Scientist: The target is a putative 3-methyladenine DNA glycosylase: MIIPREFFERDTLTVARELLGHMIVRRTNRGEARGIIVETEAYLGEKDDAAHSYKGKSERVRVQYGPAGMAYIYLIYGMYNCLNITSGPSGVPEVVLIRALEPISGLELMKERRRTDRVLQLCSGPGKLCMALDIGRDLYGADMCSDGPLFLEFGQPPAETAASKRIGIDYAPLCCEKLWRFTIPGNPYVSAPQRRTGQRRPDPELRTKQNL

The starting nanobody, numbered sequentially like the target, is: EVQLLESGGGLVQAGDSLRLSCAASGRTSIIFSSGWFRQAPGKEREFVAAINWRDGSTYYADSVKGRFTISRDNAKNTVYLQMNSLKPEDTAIYYCAAGFAMTREWALRPSSYAYWGQGTQVTVSS

Co-folded model of the target and the binder:
């Protein structure tokens, strides 16, 4: 059952937390791949100094000001894609970053794309999952509430969830301490505690700290 | 889209019983949970009871536990709140909500519910 747009129109923190346990579905000419969402981060737009939309509307973030449930995808370090889903009321530029998945089906495709047989390494980071699922900027603005190349399905909710600080946003003094990262506690597919990509801001002094 | 219609509110005496109904229509296959919330004048909306549509699990606020019972008629897509031993403190507008919450933690939160009725007034006189 495809997750309807009304799910994403709710408060962004609620969406980020309640996405845990649901599935991302990627459909390509090579077949389908599925993964369970085990880690998310919320970015609260123009009031959040870690968000790409903090300074207002631009071509980069234009999809965030539209309907909820749309893909917002960006490239970091010239090589890693990050998948976000727009959330909250239309016109409010808030998003949820998908940081990690538990691989469920299409594992041979994921292994080919990731060049590894280690299942724990397929989708355990935001760049990793986009590579494993073949998610790139050609999907920018895709409607994830439609039966298409990228969408979400209801799965089983976790027994509990945990909140912690978002990763890789120490440059954001107003919001870096907010507990807007959500995980399934103890899940082995949650990204490693090494350096992570949050929603990056241009800062040449800090560019060397990110690792996928 | 889902539409919810509450009914069954009214004026009763302390100690009386009242049964609220919440009929769901439209795309009801996407409903995983229903809840009852209430709001007294000058107060924030508070959780009353919730029911999981898949496994029938029920949850209650401490203030109503043992007095109120939530139930569901699968055939009618209707959720009921049986309110016994009513107190003046139960006076409020009662709202039916429906959404995607699948756990107790999520079912307690108003923000977990995507669909809301217009509310029905319950008044309990001394």
């Amino acid at each position: 059952m495809i997750i309807p747009r009304e799910f994403f129109e709710r408060d962004t923190l609620t969406v980020a937390r309640e996405l845990l346990g649901h599935m991302i579905v990627r459909r390509t000419n090579r077949g389908e791949a599925r993964g369970i969402i085990v880690e998310t981060e919320a970015y609260l737009g123009e009031k959040d100094d870690a968000a790409h939309s903090y300074k207002g509307k631009s071509e980069r973030v234009r999809v965030q000001y539209g309907p909820a449930g749309m893909a917002y995808i960006y490239l970091i370090y010239g090589m890693y894609n990050c998948l976000n889903i727009t959330s909250g009321p239309s016109g409010v530029p808030e998003v949820v970053l998908i940081r990690a998945l538990e691989p469920i089906s299409g594992l041979e495709l994921m292994k080919e794309r990731r060049r590894t047989d280690r299942v724990l390494q397929l989708c355990s980071g935001p760049g990793k999952l986009c590579m494993a699922l073949d998610i790139g900027r050609d999907l920018y603005g895709a409607d994830m509430c439609s039966d298409g190349p990228l969408f979400l399905e209801f799965g089983q909710p976790p027994a509990e969830t945990a909140a912690s600080k978002r990763i890789g946003i120490d440059y954001a003094p107003l919001c870096c301490e907010k507990l807007w990262r959500f995980t399934i506690p103890g899940n082995p597919y949650v990204s490693a505690p090494q350096r992570r990509t949050g929603q990056r801001r241009p800062d040449p002094e800090l560019r060397t700290k990110q690792n996928l | 889209e889902v539409q919810l219609l509450e009914s069954g509110g009214g004026l009763v005496q302390a100690g009386d019983s009242l049964r609220l109904s919440c009929a769901a229509s439209g795309r009801t296959s996407i409903i995983f949970s229903s809840g009852w919330f209430r709001q007294a004048p000058g107060k924030e909306r508070e959780f009353v009871a919730a029911i999981n549509w898949r496994d029938g699990s029920t949850y209650y606020a401490d203030s109503v536990k043992g007095r109120f019972t939530i139930s569901r008629d699968n055939a009618k897509n209707t959720v009921y709140l049986q309110m016994n031993s009513l107190k003046p403190e139960d006076t409020a507008i009662y709202y039916c909500a429906a959404g995607f919450a699948m756990t107790r933690e999520w079912a307690l939160r108003p923000s977990s519910y995507a669909y809301w009725g217009q509310g029905t007034q319950v008044t309990v006189s001394s």

Colleague: All structures and binding effects here come from computation, not measurement.

Scientist: Is the I30V+F32Y mutant a stronger or weaker binder than the starting design?

Colleague: Much weaker, by prediction. In CDR1, I30 rests against target M1 and P4, and F32 against target M1 and F154. Neither replacement keeps a steady contact, so either could be responsible. The starting design remains the parent, the best so far and the basis for each mutant.

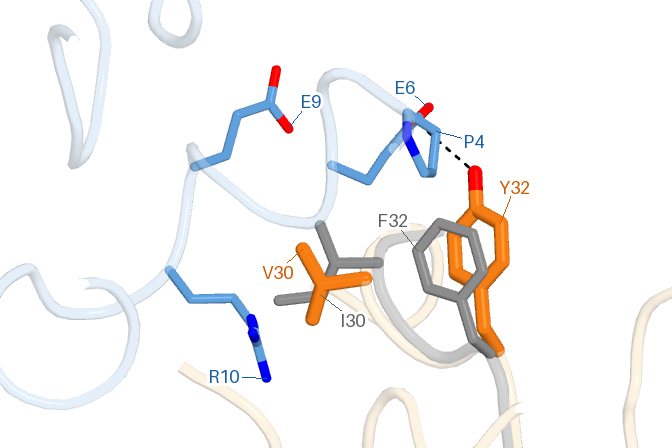
I30V+F32Y near target P4, E6, E9 and R10, with the parent overlaid on the mutant's pose, old side chains gray, new ones orange and target residues blue. In every panel, a dashed line is a polar contact in that particular model; the description keeps to bonds found in a majority of the models.

Scientist: Were the binder to carry A114L, how would it fare?

Colleague: Likely far worse than the parent. A114 in CDR3 only grazes target E6 and R10, yet leucine leaves no reliable pose. Perhaps there is no room for it.

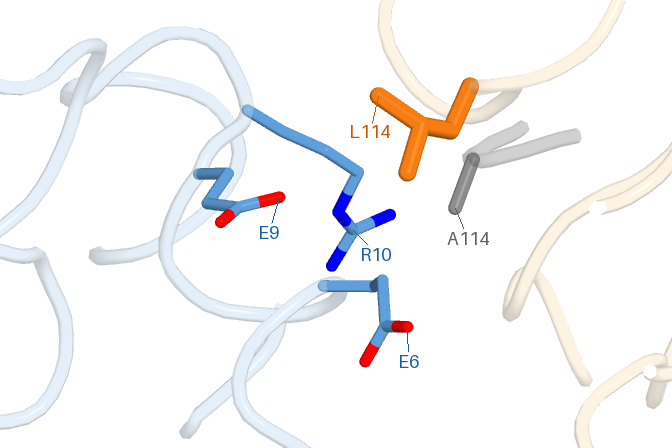
A114L beside target E6, E9 and R10.

Scientist: Rate S111G as positive, negative or null for affinity.

Colleague: Strongly negative, as modelled. S111 in CDR3 lies against target T14 and hydrogen-bonds to it, whereas glycine merely brushes that area. Contacts shift elsewhere too, but the missing hydroxyl is a plausible cause.

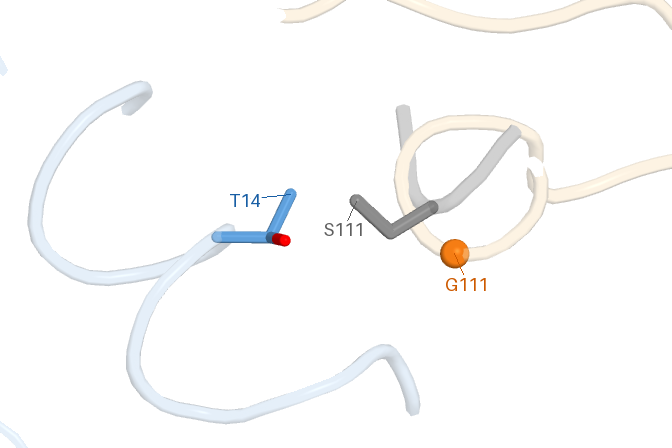
S111G beside target T14.

Scientist: Which describes F32L+E105L, stronger or weaker than the parent?

Colleague: Stronger, by prediction, so it becomes the parent. L32 keeps the contacts with target M1 and F154, though binder I30 loses M1. In CDR3, E105 hardly reaches target R17 and T161, while L105 settles against target E160. Removing an acid near that glutamate may help, but neither replacement can be credited alone.

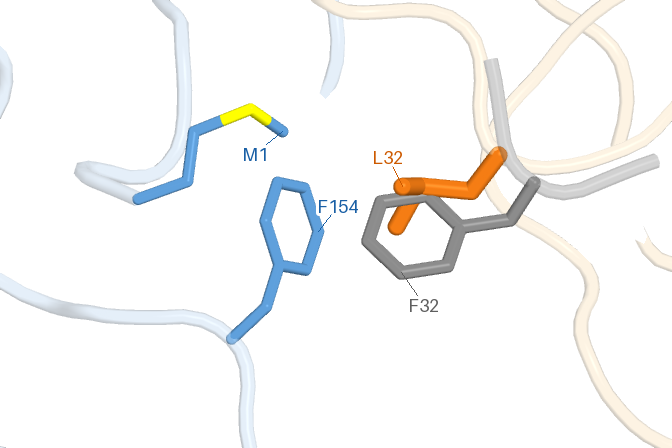
F32L with target M1 and F154.

Scientist: How would the binder fare with L32V+F100E?

Colleague: Likely worse. F100 in CDR3 nestles among target P4, E6, F7 and F154, a largely nonpolar patch that probably disfavors glutamate. The mutant sits differently, with E100 hydrogen-bonded to the backbone of target G106 and L107, and V32 lacking a steady partner.

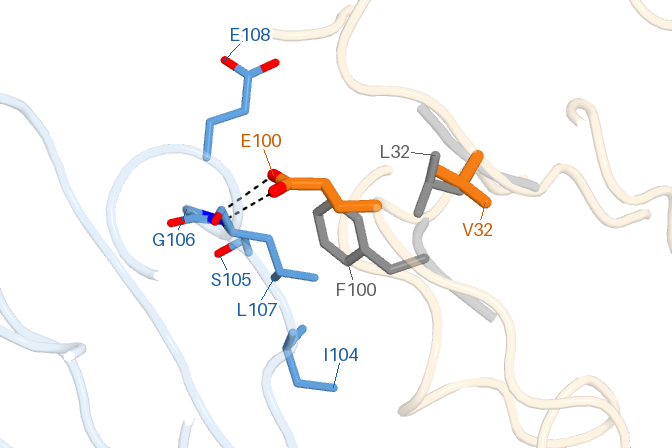
L32V+F100E near target I104 through E108, with the parent overlaid on the mutant's pose.

Scientist: How do you rate S111N+Y113G for affinity?

Colleague: Very negative, the predictions say. The parent's S111 hydrogen-bonds to target T14, while nearby Y113 has no lasting target contact. The mutant cannot be placed confidently. Asparagine may fit poorly, or glycine may loosen CDR3.

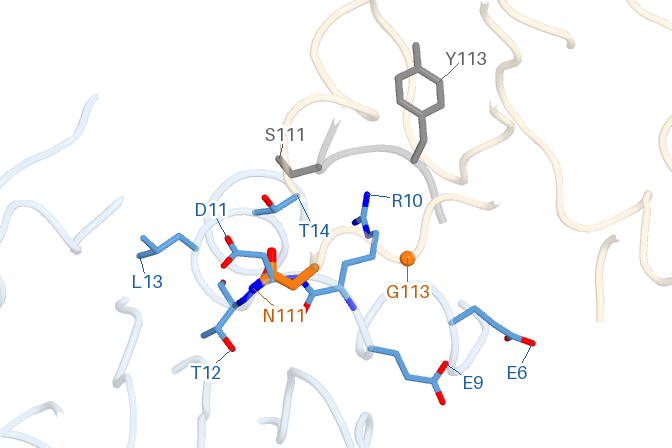
S111N+Y113G overlaid on the parent's pose, near target E6 and E9 through T14.

Scientist: Does I31L make a stronger binder or a weaker one?

Colleague: Neither; predicted binding is about equal, so the parent keeps I31. Neither side chain at this CDR1 position steadily engages the target, and a new contact between binder I30 and target E6 brings no evident benefit.

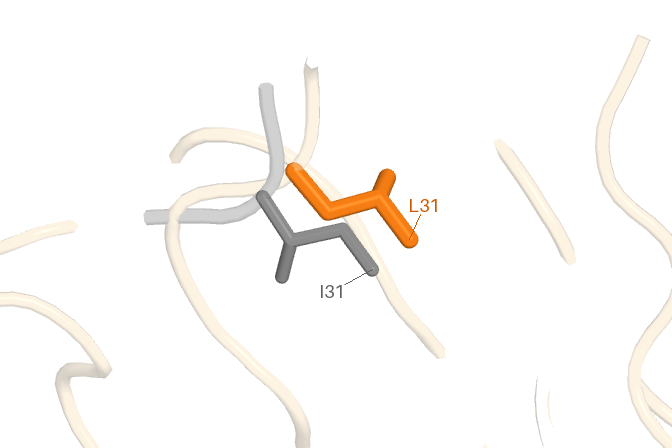
I31L, with no target residue close enough to draw.

Scientist: Suppose the binder carries L105V+S112R. How does it compare?

Colleague: Likely far worse, with no dependable pose. In the parent's CDR3, L105 meets target E160, and S112 makes a backbone hydrogen bond with target R10 plus a hydrogen bond to target E18. Arginine may be too bulky there, though valine could contribute.

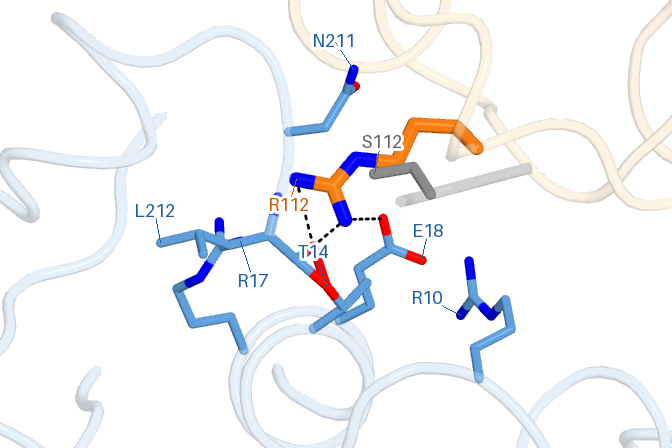
S112R with target R10, T14, R17 and E18.

Scientist: Is S112D positive, negative or null?

Colleague: Strongly negative, most likely. No trustworthy pose emerges. Aspartate would put a negative charge beside serine's partner, target E18, so repulsion may compound a poor fit.

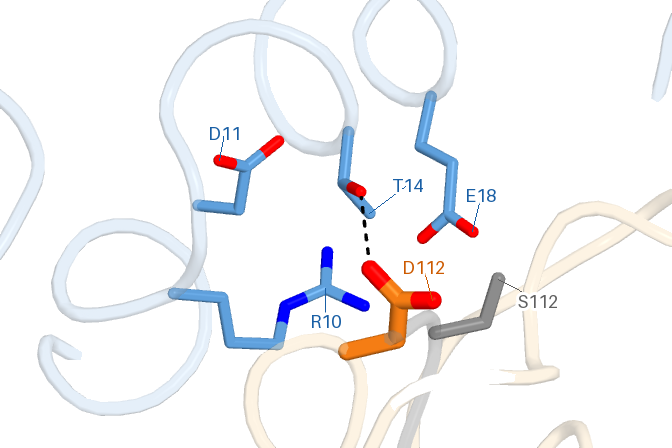
S112D with target R10, D11, T14 and E18.

Scientist: Stronger or weaker with M102F?

Colleague: Weaker, as computed. M102 in CDR3 leans on target P157, which phenylalanine only skims, and binder L105 loses target E160. A flexible chain may follow this surface better than a rigid ring.

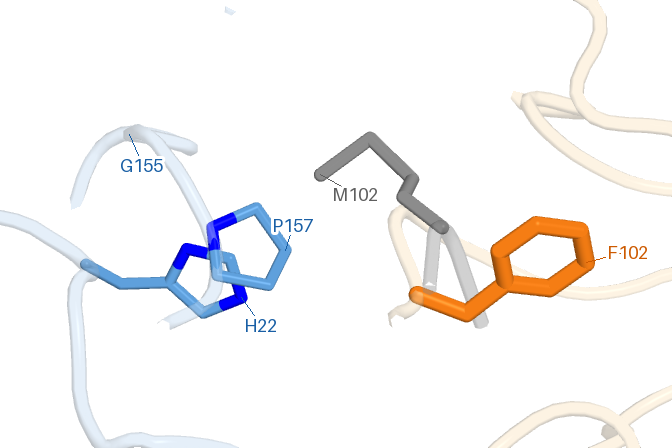
M102F near target H22, G155 and P157.

Scientist: Were it to carry W106K, how would the binder do?

Colleague: Likely much worse. W106 in CDR3 lies against target R17, E18 and T161, while the lysine mutant has no convincing placement. A positive charge near R17 may be the trouble.

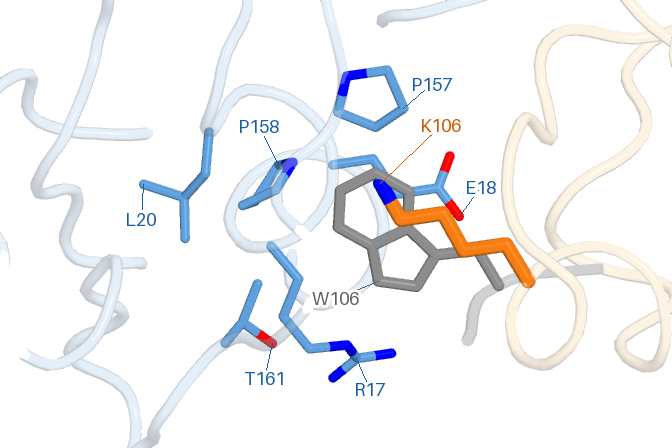
W106K near target R17, E18, P157 and T161.

Scientist: Rate R109G for affinity.

Colleague: Negative, by prediction. R109 in CDR3 sits near the like-charged target R17, and glycine makes no steady contact. Removing repulsion ought to help, so these contacts don't explain the result.

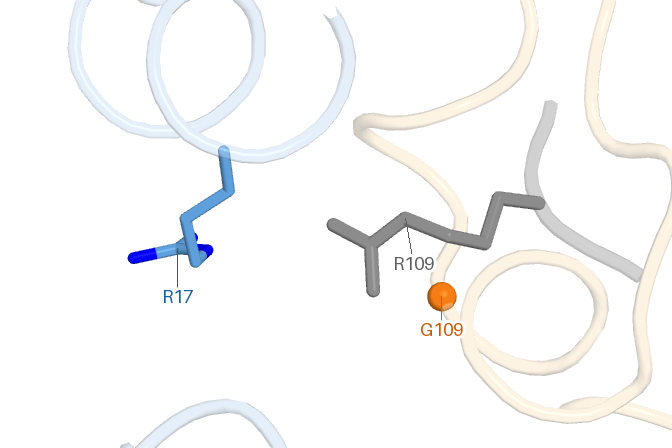
R109G beside target R17.

Scientist: Is I30V+F100D stronger or weaker than the parent?

Colleague: Far weaker in the predictions, with an uncertain pose. Binder I30 and F100 both touch target P4, and F100 also covers target E6, F7 and F154. Aspartate would remove that ring and bring an acid near E6, although its effect is entangled with valine's.

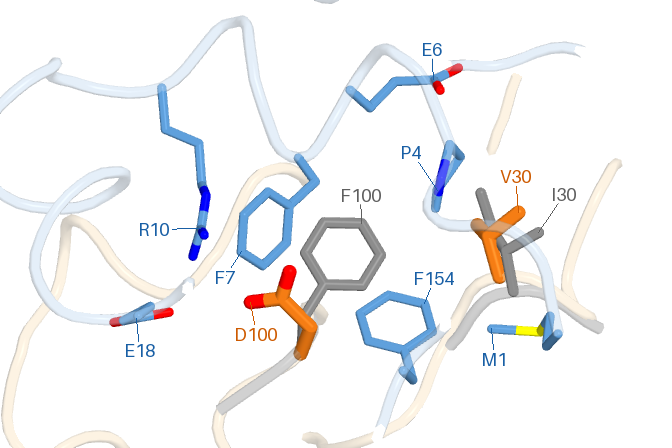
I30V+F100D overlaid on the parent's pose, near target M1, P4, E6, F7 and F154.

Scientist: How would S29D+T103E fare?

Colleague: Likely far worse. Position 29 in CDR1 just grazes target M1 either way. In CDR3, E103 keeps threonine's contact with target P157 and adds A159, but binder L105 loses target E160. Extra negative charge near E160 might be costly, though the contacts hardly explain so large a drop.

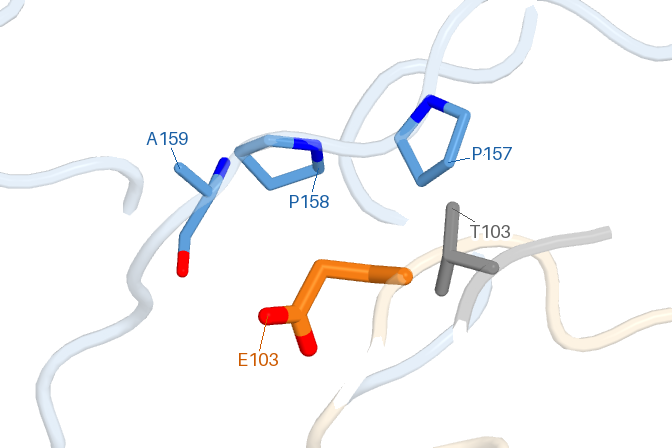
T103E with target P157, P158 and A159.

Scientist: Positive, negative or null for F100Y+Y115F?

Colleague: Very negative, most likely, and the pose is unresolved. F100 gains a hydroxyl in its mostly nonpolar patch, while CDR3's Y115, which rests on target E6, loses one. Either change could be responsible.

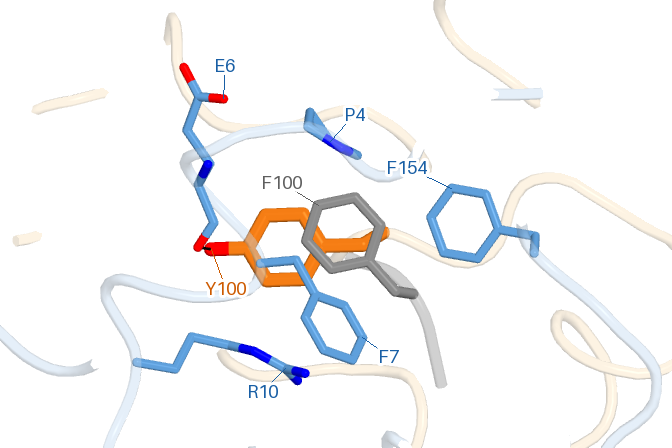
F100Y among target P4, E6, F7, R10 and F154.

Scientist: Which better describes W106Q, a stronger binder or a weaker one?

Colleague: Stronger, as modelled, and it becomes the parent. Tryptophan contacts target R17, E18 and T161; glutamine contacts E18 and P157. The ring appears dispensable, and a neutral polar chain may suit these charged surroundings better than either tryptophan or lysine.

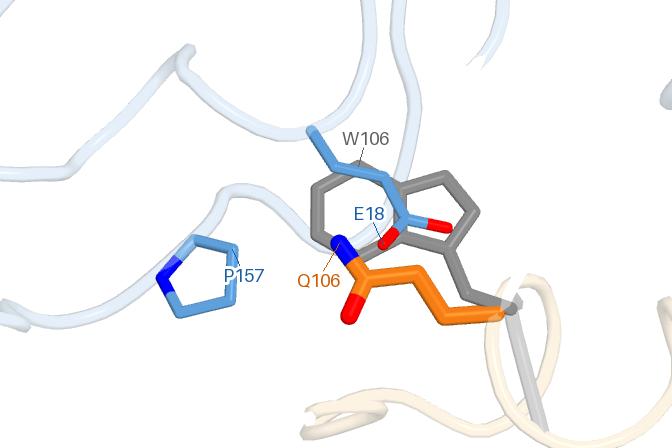
W106Q with target E18 and P157, the earlier binder overlaid on the mutant's pose.

Scientist: Were the binder to carry L32V+S112I, how would it compare?

Colleague: Likely far worse, with no credible pose. Valine may be too short to reach target M1 and F154 as L32 does, and isoleucine lacks the hydroxyl that S112 can offer target E18.

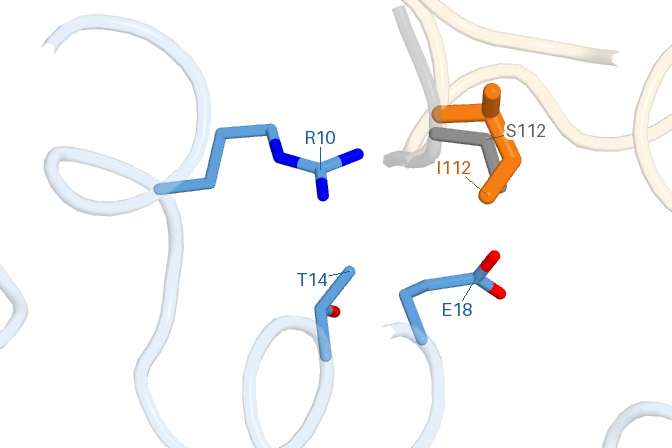
S112I with target R10, T14 and E18.

Scientist: Which design comes out best overall?

Colleague: F32L+E105L+W106Q, predicted to bind far better than the start, with a confidently modelled interface: EVQLLESGGGLVQAGDSLRLSCAASGRTSIILSSGWFRQAPGKEREFVAAINWRDGSTYYADSVKGRFTISRDNAKNTVYLQMNSLKPEDTAIYYCAAGFAMTRLQALRPSSYAYWGQGTQVTVSS

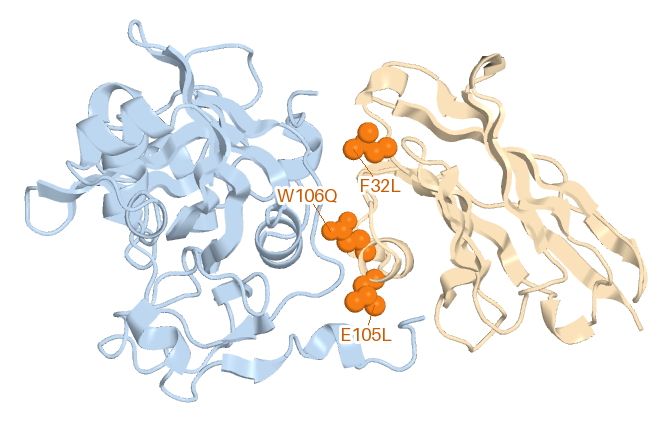
The final complex, with the target pale blue, the binder pale orange and the F32L+E105L+W106Q side chains as orange spheres.

Scientist: What does this target want from a binder?

Colleague: The predictions favor nonpolar side chains at binder I30, L32 and F100, covering target M1, P4, F7 and F154. They favor small hydroxyl-bearing residues at binder S111 and S112, hydrogen-bonding to target T14 and E18; single replacements at either are very costly. Around target P157 they favor the binder's uncharged M102, T103 and Q106, with leucine at 105. In the final model, binder R27 forms a salt bridge with target E6, binder Y115 hydrogen-bonds to that same glutamate, and binder R109 pairs with target E18, which may explain that arginine's value.

They disfavor bulk at binder position 114, phenylalanine at 102, lysine at 106 and glycine at 109. Acids at 100 or 103 and valine at 30 or 32 also look best avoided, though that evidence comes only from paired replacements.